Shaping a minibinder for a Mycolicibacterium STAS domain

The target is a STAS domain-containing protein from Mycolicibacterium, and the sequence used may be just one domain of it. The binding site is a largely hydrophobic, helical surface bordered by charged loops and a little strand.

Target sequence: MQEKNTAPIRFNSTHIGVRRALVDTSVISIQGQLCRPTTTSVWRTVEAELRRAPDSVALDLSDVTDIDAAGLSVLVSTAIRAGESDISFCLVGACEGAVGAALAQANLTDLFEIVPAATAP

Starting binder, 89 residues: RRRRRRRQFIRFLEKLLRLFKKFPEKVLKFFNGDVSPSDFPSPIERFWMDFLFDFFPRGGSGPSPEDYFDDIERRLDDLLERWRRRRRR

Here is the predicted structure of the unmutated complex.
């Protein structure tokens, strides 16, 4: 009866990085899944950066491998919250891959300012 | 700069509100309990169901589902009107 504390194997893993280009720009990178099980941690990170009131925030989605409707909801909610706070918002690398396909299927592509993915060194 | 951000946000809100208004009846029926999640097969419909659930979660003792829908639309309209007024001098 000692198997109650089984650590879950991470099938819904997401890695979130924040980098700040100069004082006035934040880039939040998301790698892996942007789906319902992982959206709470993504949203907490996004909200914390928006509270810093940078001039702009970018979500770098270039390495997102899977996204569902809850993930799309986070993108829309971030754009709303940033706009309410007078913070510029864009998506990076969202025209291709899983994110690009999901945006197109949901007819949401035109809601966002999307910039090309940064060229990896 | 600030004027560019404001114009972009106004356009974003206009597009979002237009998309929201395209599916009000089926989404309202879901919040009233008249349809189930299996009745939302298209990705667009499922996005709206999940977006409204995550962005404006239903309360167990809160107002009726129609009140949630009206509140979301009112909040979007209020945001849009507030930002449109900022352009007037």
């Amino acid at each position: 009866m000692q198997e109650k504390n089984t650590a879950p194997i991470r099938f819904n893993s997401t890695h979130i990085g924040v980098r700040r280009a100069l004082v006035d720009t934040s880039v939040i990178s998301i790698q892996g899944q942007l789906c319902r099980p992982t959206t709470t941690s993504v949203w907490r990170t996004v909200e914390a950066e928006l509270r810093r009131a940078p001039d702009s925030v970018a979500l770098d989605l270039s390495d997102v491998t899977d996204i569902d409707a809850a993930g799309l909801s986070v993108l829309v909610s971030t754009a709303i919250r940033a706009g309410e706070s007078d913070i510029s918002f864009c998506l990076v690398g969202a025209c291709e891959g899983a994110v690009g396909a999901a945006l197109a299927q949901a007819n949401l592509t035109d809601l966002f300012e999307i910039v090309p993915a940064a060229t990896a060194p | 700069r600030r004027r560019r951000r404001r114009r972009q946000f106004i356009r974003f809100l206009e597009k979002l509100l237009r998309l929201f208004k395209k599916f009000p009846e089926k989404v309202l029926k879901f919040f009233n309990g008249d349809v189930s999640p299996s009745d939302f097969p298209s990705p667009i419909e499922r996005f709206w169901m999940d977006f409204l659930f995550d962005f404006f979660p239903r309360g167990g003792s809160g107002p009726s589902p129609e009140d949630y829908f009206d509140d979301i639309e009112r909040r979007l309209d209020d945001l849009l009107e507030r930002w449109r007024r900022r352009r007037r001098r």

The middle of the site includes the target's L72, V76, A79, I80, L108 and L111, with R36, E84, D86 and D110 around the rim. The binder meets it mainly through its first two helices. All structures and binding effects here are predictions from modelled interfaces, not measurements. Each candidate makes one or more replacements in the working design, the best binder so far, and is compared with it.

Q: Would you expect L19K to destabilise the binder–target complex?

A: No, the complex is predicted to be stabilised. L19, in the binder's first helix, touches only the target's L111. Lysine keeps that contact, adds a salt bridge to the target's D110 and hydrogen-bonds to the backbone of its N107. This rim position seems to suit a long carbon chain with a positive tip. In the second helix, binder D50 and D54 also gain hydrogen bonds, to the target's A70 backbone and S73 respectively. L19K joins the working design.

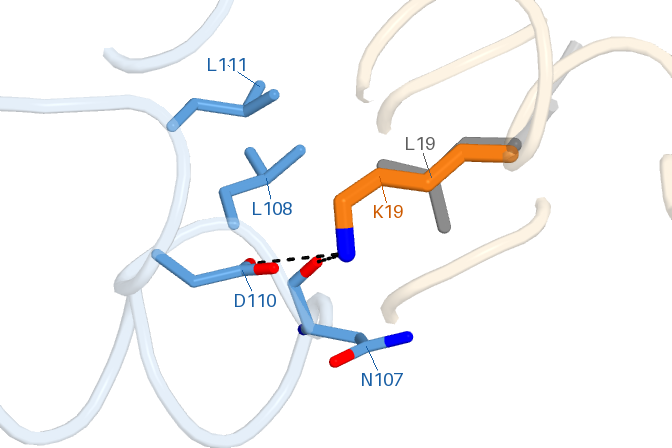
L19K beside target N107, L108, D110 and L111, with the old side chain gray, the new one orange and target residues blue. These views use one predicted model apiece and draw its polar contacts as dashes; the description keeps to bonds found in a majority of the models.

Q: Does R2A/F55D strengthen or weaken the complex with the target?

A: It weakens the modelled complex. At binder position 2, arginine and alanine alike only graze the target's D86. In the second helix, F55 rests against the target's S77 and I80, whereas aspartate finds no lasting partner, and binder D54 loses its bond to target S73. Trading a hydrophobic ring for a short, charged group is the likelier cause, though the replacements are not tested separately. Neither is kept.

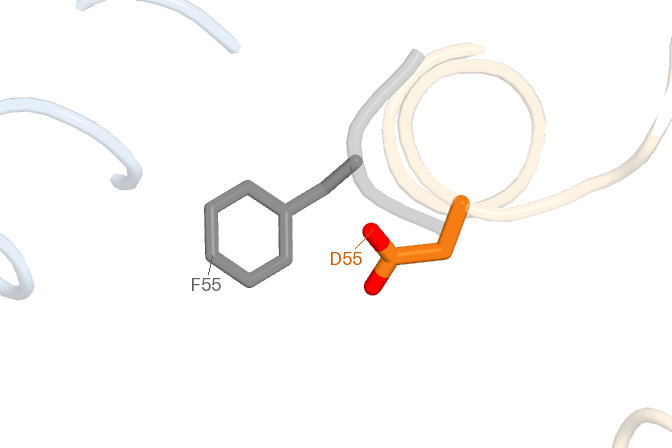
F55D, with the old binder laid onto the new pose and no target residue near enough to draw.

Q: What happens to affinity for the target when L16M is introduced into the binder?

A: Predicted affinity falls. L16, in the first helix, nestles against the target's V76, I80 and L111. Methionine misses I80, while binder D50 and D54 lose contacts with target A70 and S73. Both side chains are hydrophobic, so branched leucine probably just fills this space better. L16 stays.

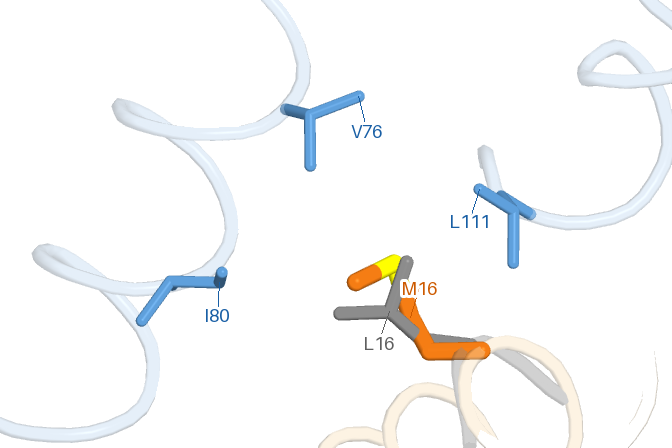
L16M among target V76, I80 and L111.

Q: Does R86K make the binder bind the target better?

A: Yes, computed binding goes up. Binder position 86 lies in the third helix, and neither arginine nor lysine holds a persistent contact with the target. The positive charge is conserved, and the contacts do not explain the gain. R86K is carried forward alongside L19K.

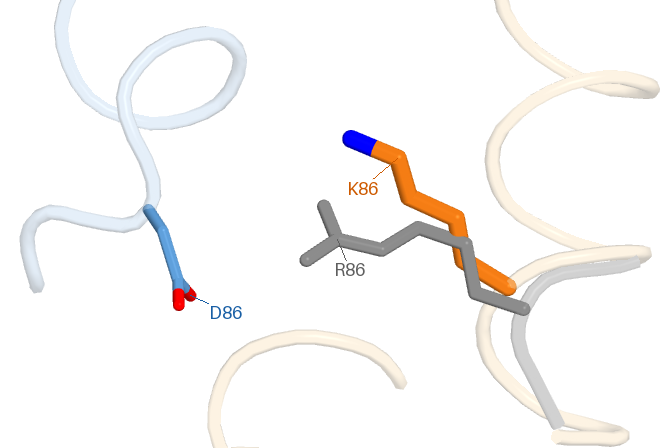
The binder's R86K replacement near the target's D86.

Q: Is the F55L/W83Y variant predicted to be the better binder here?

A: No, it is predicted to be far worse. Leucine at binder position 55 touches the target's V76 and S77 but gives up I80. In the third helix, W83 covers the target's G83, E84 and D86, while tyrosine only brushes G83 and E84. Binder F47 also loses target S73, and binder D50 loses its salt bridge to target R36 and its bond to the A70 backbone. Shrinking both large aromatics may loosen the whole fit, but the blame cannot be divided. Both replacements are dropped.

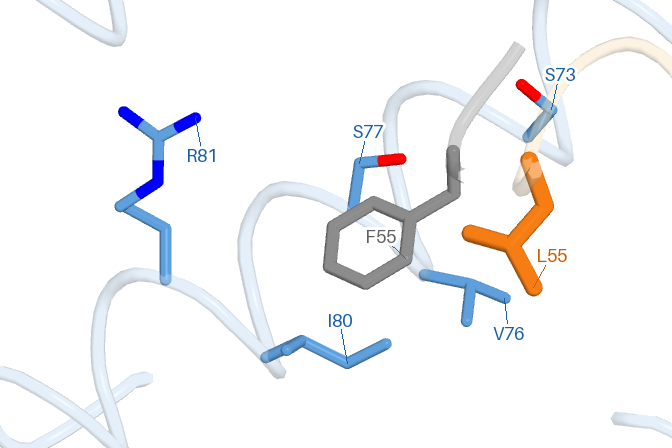
F55L with target S73, V76, S77, I80 and R81.

Q: Is the I44E/D50Q variant's binding stronger or weaker?

A: Stronger, by prediction. Both positions are in the binder's second helix. I44 touches the target's A106 and N107, and glutamate retains only A106. Glutamine at 50 still lies against the target's A69 and A70, but loses the backbone bond to A70 and replaces the salt bridge to target R36 with a hydrogen bond. Binder D54 loses its R36 salt bridge too. These contacts offer no clear reason for the gain, and neither replacement can be credited alone. Both enter the working design.

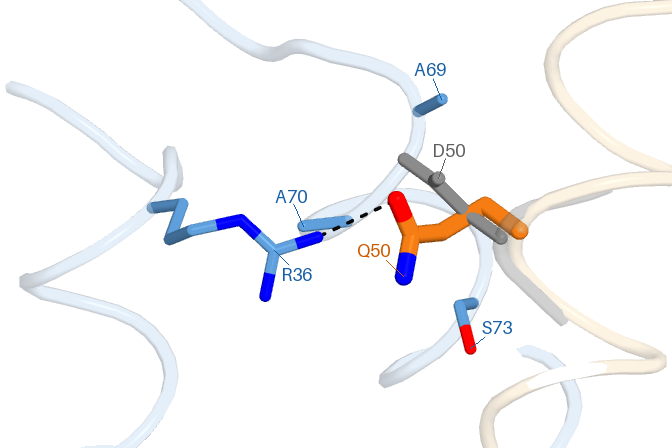
D50Q with target R36, A69, A70 and S73.

Q: Would you expect P43G to destabilise the complex?

A: Yes, the complex is predicted to be destabilised. P43, in the binder's second helix, sits against the target's Q105, whereas glycine only skims Q105 and A106. Losing proline's ring removes contact surface and probably makes the backbone more flexible. P43 is retained.

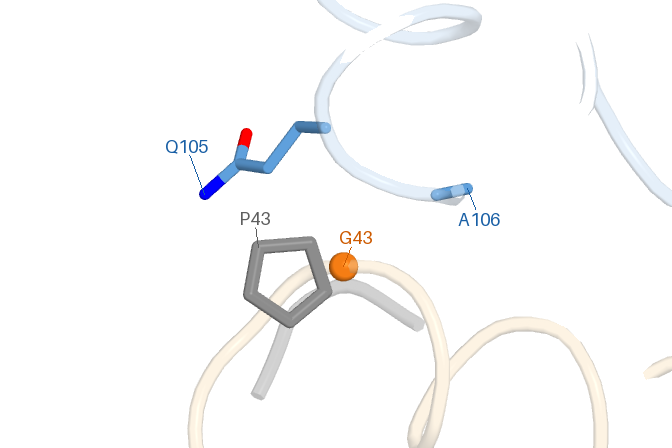
P43G next to target Q105 and A106.

Q: Does R5K/F12M strengthen or weaken the complex?

A: It is predicted to weaken it. R5, in the first helix, lies along the target's D86, I87 and S88, engaging D86 through both a salt bridge and a backbone hydrogen bond. Lysine bonds to the backbones of target D55 and D86 and touches S88, but loses the salt bridge and I87. Methionine at 12 meets the same target residues as phenylalanine: A79, I80 and L111. The visible losses are at position 5, although F12M may contribute. The working design is unchanged.

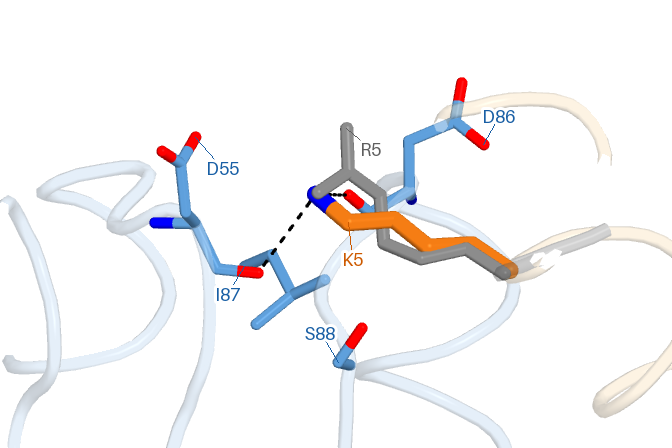
R5K with target D55, D86, I87 and S88.

Q: What happens to affinity when R5L is introduced?

A: Affinity is expected to fall. Leucine keeps only the contact with the target's S88. Its side chain can neither pair with the target's D86 nor donate a hydrogen bond, which suggests that this acidic edge rewards arginine's long reach and charged head. R5 stays.

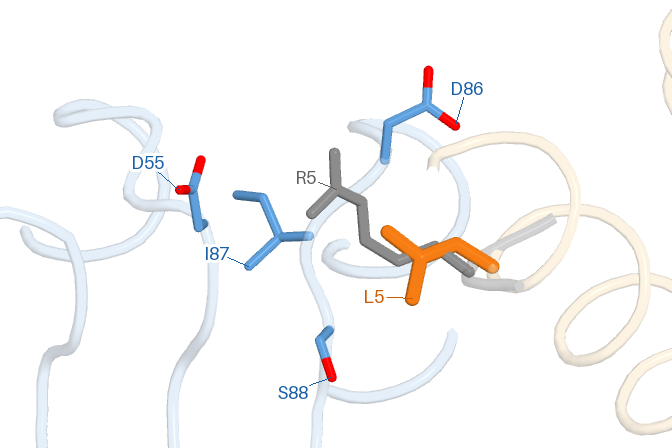
R5L with target D55, D86, I87 and S88.

Q: Does R2Q make the binder bind the target better?

A: No, predicted binding stays about the same. In the current working design, R2 forms a salt bridge with the target's D86, which glutamine scarcely reaches. Binder Q50 also loses its hydrogen bond to target R36. A salt bridge so near the chain's end may be too exposed and mobile to be worth much. R2Q is not adopted.

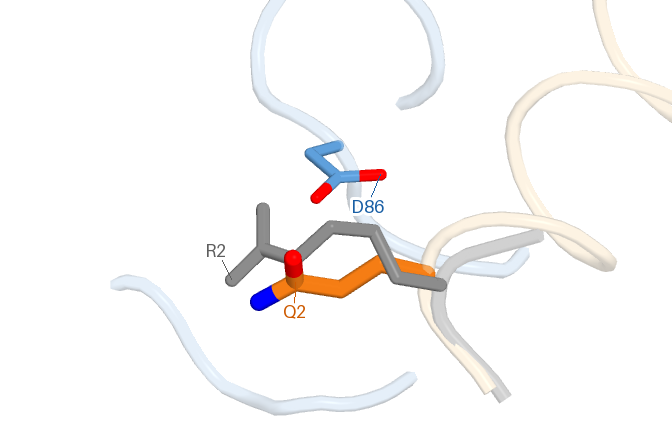
R2Q near target D86.

Q: Is the F51Y variant predicted to be the better binder?

A: No, it is predicted to be much worse. F51, in the second helix, presses on the target's V76 and I80. Tyrosine touches V76 and S73 instead, while binder D54 loses its bond to S73 and binder F55 loses target S77. The added hydroxyl probably fits poorly in this hydrophobic spot, shifting the ring and unsettling its neighbours. F51 remains.

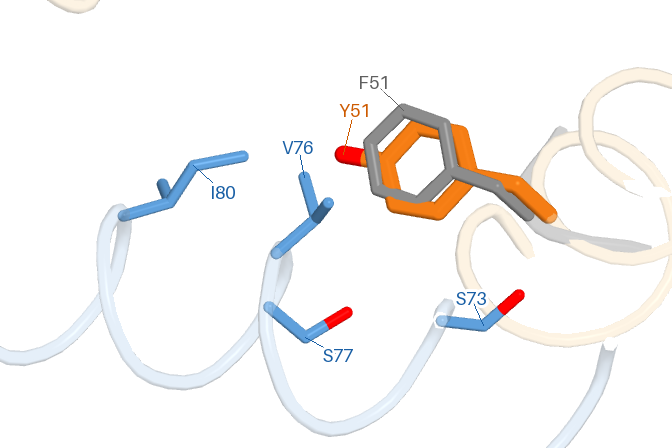
F51Y with target S73, V76, S77 and I80.

Q: Is the F12S variant's binding stronger or weaker?

A: Far weaker, by prediction. F12, in the first helix, covers the target's A79, I80 and L111. With serine, the binder cannot be placed reliably on the target, so its new contacts are unknown. A small polar side chain would plausibly leave a gap over this hydrophobic patch. F12 is kept.

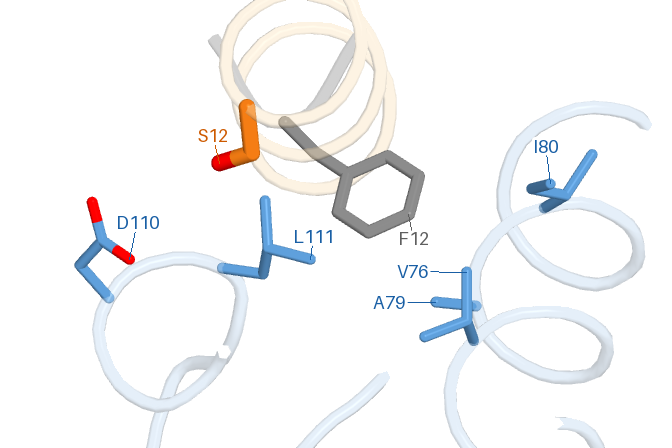
F12S, with the variant laid onto the earlier design's pose, near target V76, A79, I80, D110 and L111.

Q: Would you expect E25A/L79E to destabilise the complex?

A: No, its modelled stability stays about the same. Binder position 25, in the first helix, has no regular target partner before or after. L79, in the third helix, touches the target's E84. Glutamate loses that contact, as does binder W83, so these peripheral contacts appear to matter little. The pair is not taken up.

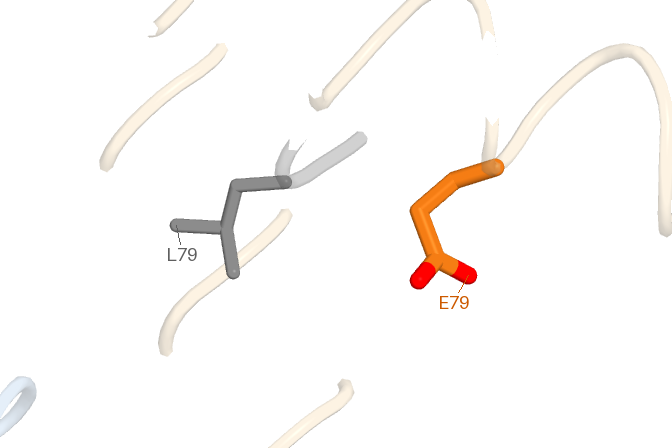
L79E, with the old binder laid onto the new pose and no target residue within drawing range.

Q: Does F47I strengthen or weaken the complex?

A: It weakens the predicted complex greatly. F47, in the second helix, fits among the target's L72, S73, V76 and L108. Isoleucine makes only glancing contact with target A69, L72 and A106. Binder W48 picks up L108, but binder P43 loses target Q105, and binder Q50 loses target R36 and A70. The shorter, branched side chain apparently cannot fill the space the ring occupies. F47 stays.

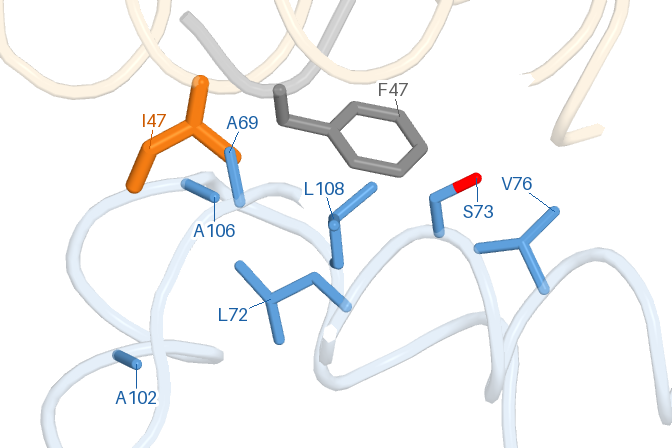
F47I with target A69, L72, S73, V76, A102, A106 and L108.

Q: What happens to affinity when R6H is introduced?

A: Predicted affinity holds steady. Arginine and histidine at this first-helix position both make only marginal contact with the target's D86, so there seems little to gain or lose. The working design keeps R6.

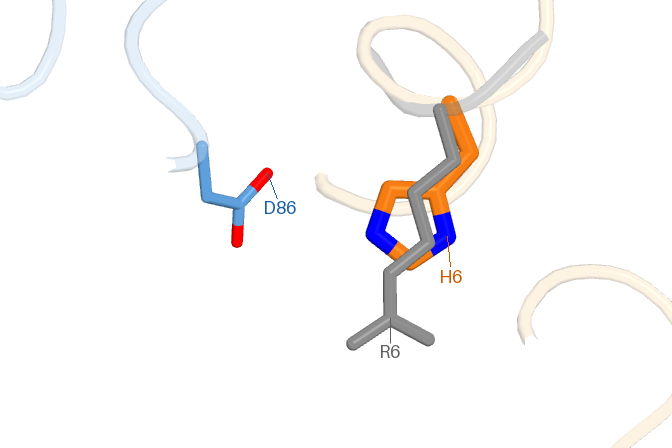
R6H near target D86.

Q: Does R5K/P43G make the binder bind the target better?

A: No, it is predicted to bind worse. This time the binder's K5 forms a salt bridge with the target's D55 and bonds to the backbones of D55 and D86, yet it again lacks arginine's D86 salt bridge and I87 contact. G43 hardly reaches the target's Q105 and A106, and binder W83 loses target E84. P43G is unfavourable alone, so lysine's share is uncertain. Neither replacement is kept.

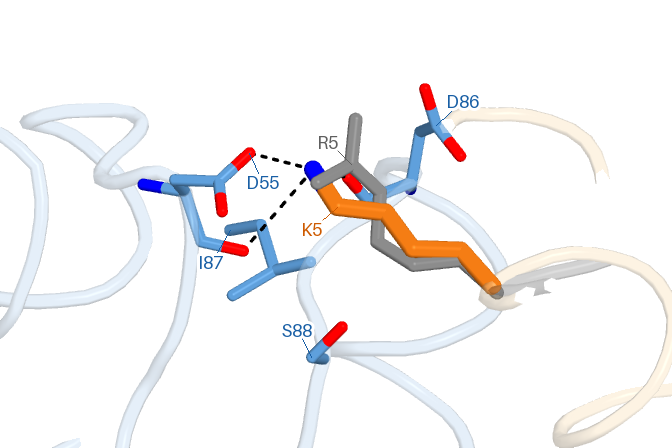
R5K, made together with P43G, beside target D55, D86, I87 and S88.

The best design overall carries L19K/I44E/D50Q/R86K. It is predicted to bind far better than the starting binder, and its interface is modelled with confidence.

Final sequence: RRRRRRRQFIRFLEKLLRKFKKFPEKVLKFFNGDVSPSDFPSPEERFWMQFLFDFFPRGGSGPSPEDYFDDIERRLDDLLERWRRKRRR

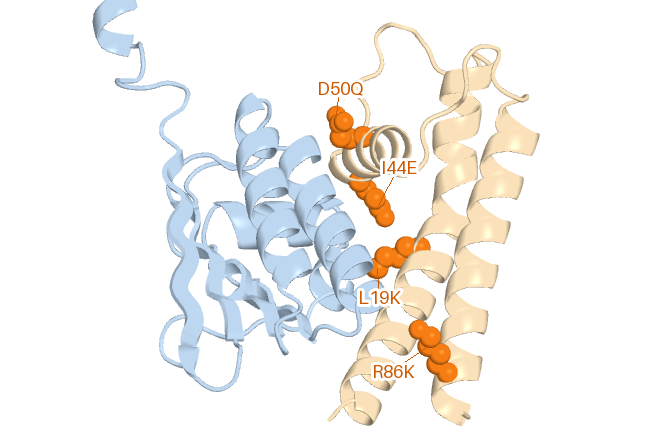
The whole final complex, with the target pale blue, the binder pale orange and side chains that differ from the start as orange spheres.

The predictions favor a binder that covers the target's L72, V76, A79, I80, L108 and L111 with large, closely fitting hydrophobic side chains: phenylalanine at binder positions 12, 47 and 51, and leucine at 16. F55 and W83 also look worth keeping, although they are changed only in combinations. In this core, the predictions argue against a small polar residue at 12, a shorter branched one at 47, an added hydroxyl at 51 and methionine at 16.

At the rim, they favor arginine at binder position 5 for the target's D86, lysine at 19 for its D110 and N107 backbone, and proline rather than glycine at 43 against its Q105. E44 and Q50 are favored as a pair, even without salt bridges to the target's R36, and binder K86 is favored for reasons the contacts do not reveal. Binder positions 2, 6, 25 and 79 appear tolerant of the replacements tried, so the predictions put the fit of the hydrophobic core first, with well-placed positive side chains along the acidic border.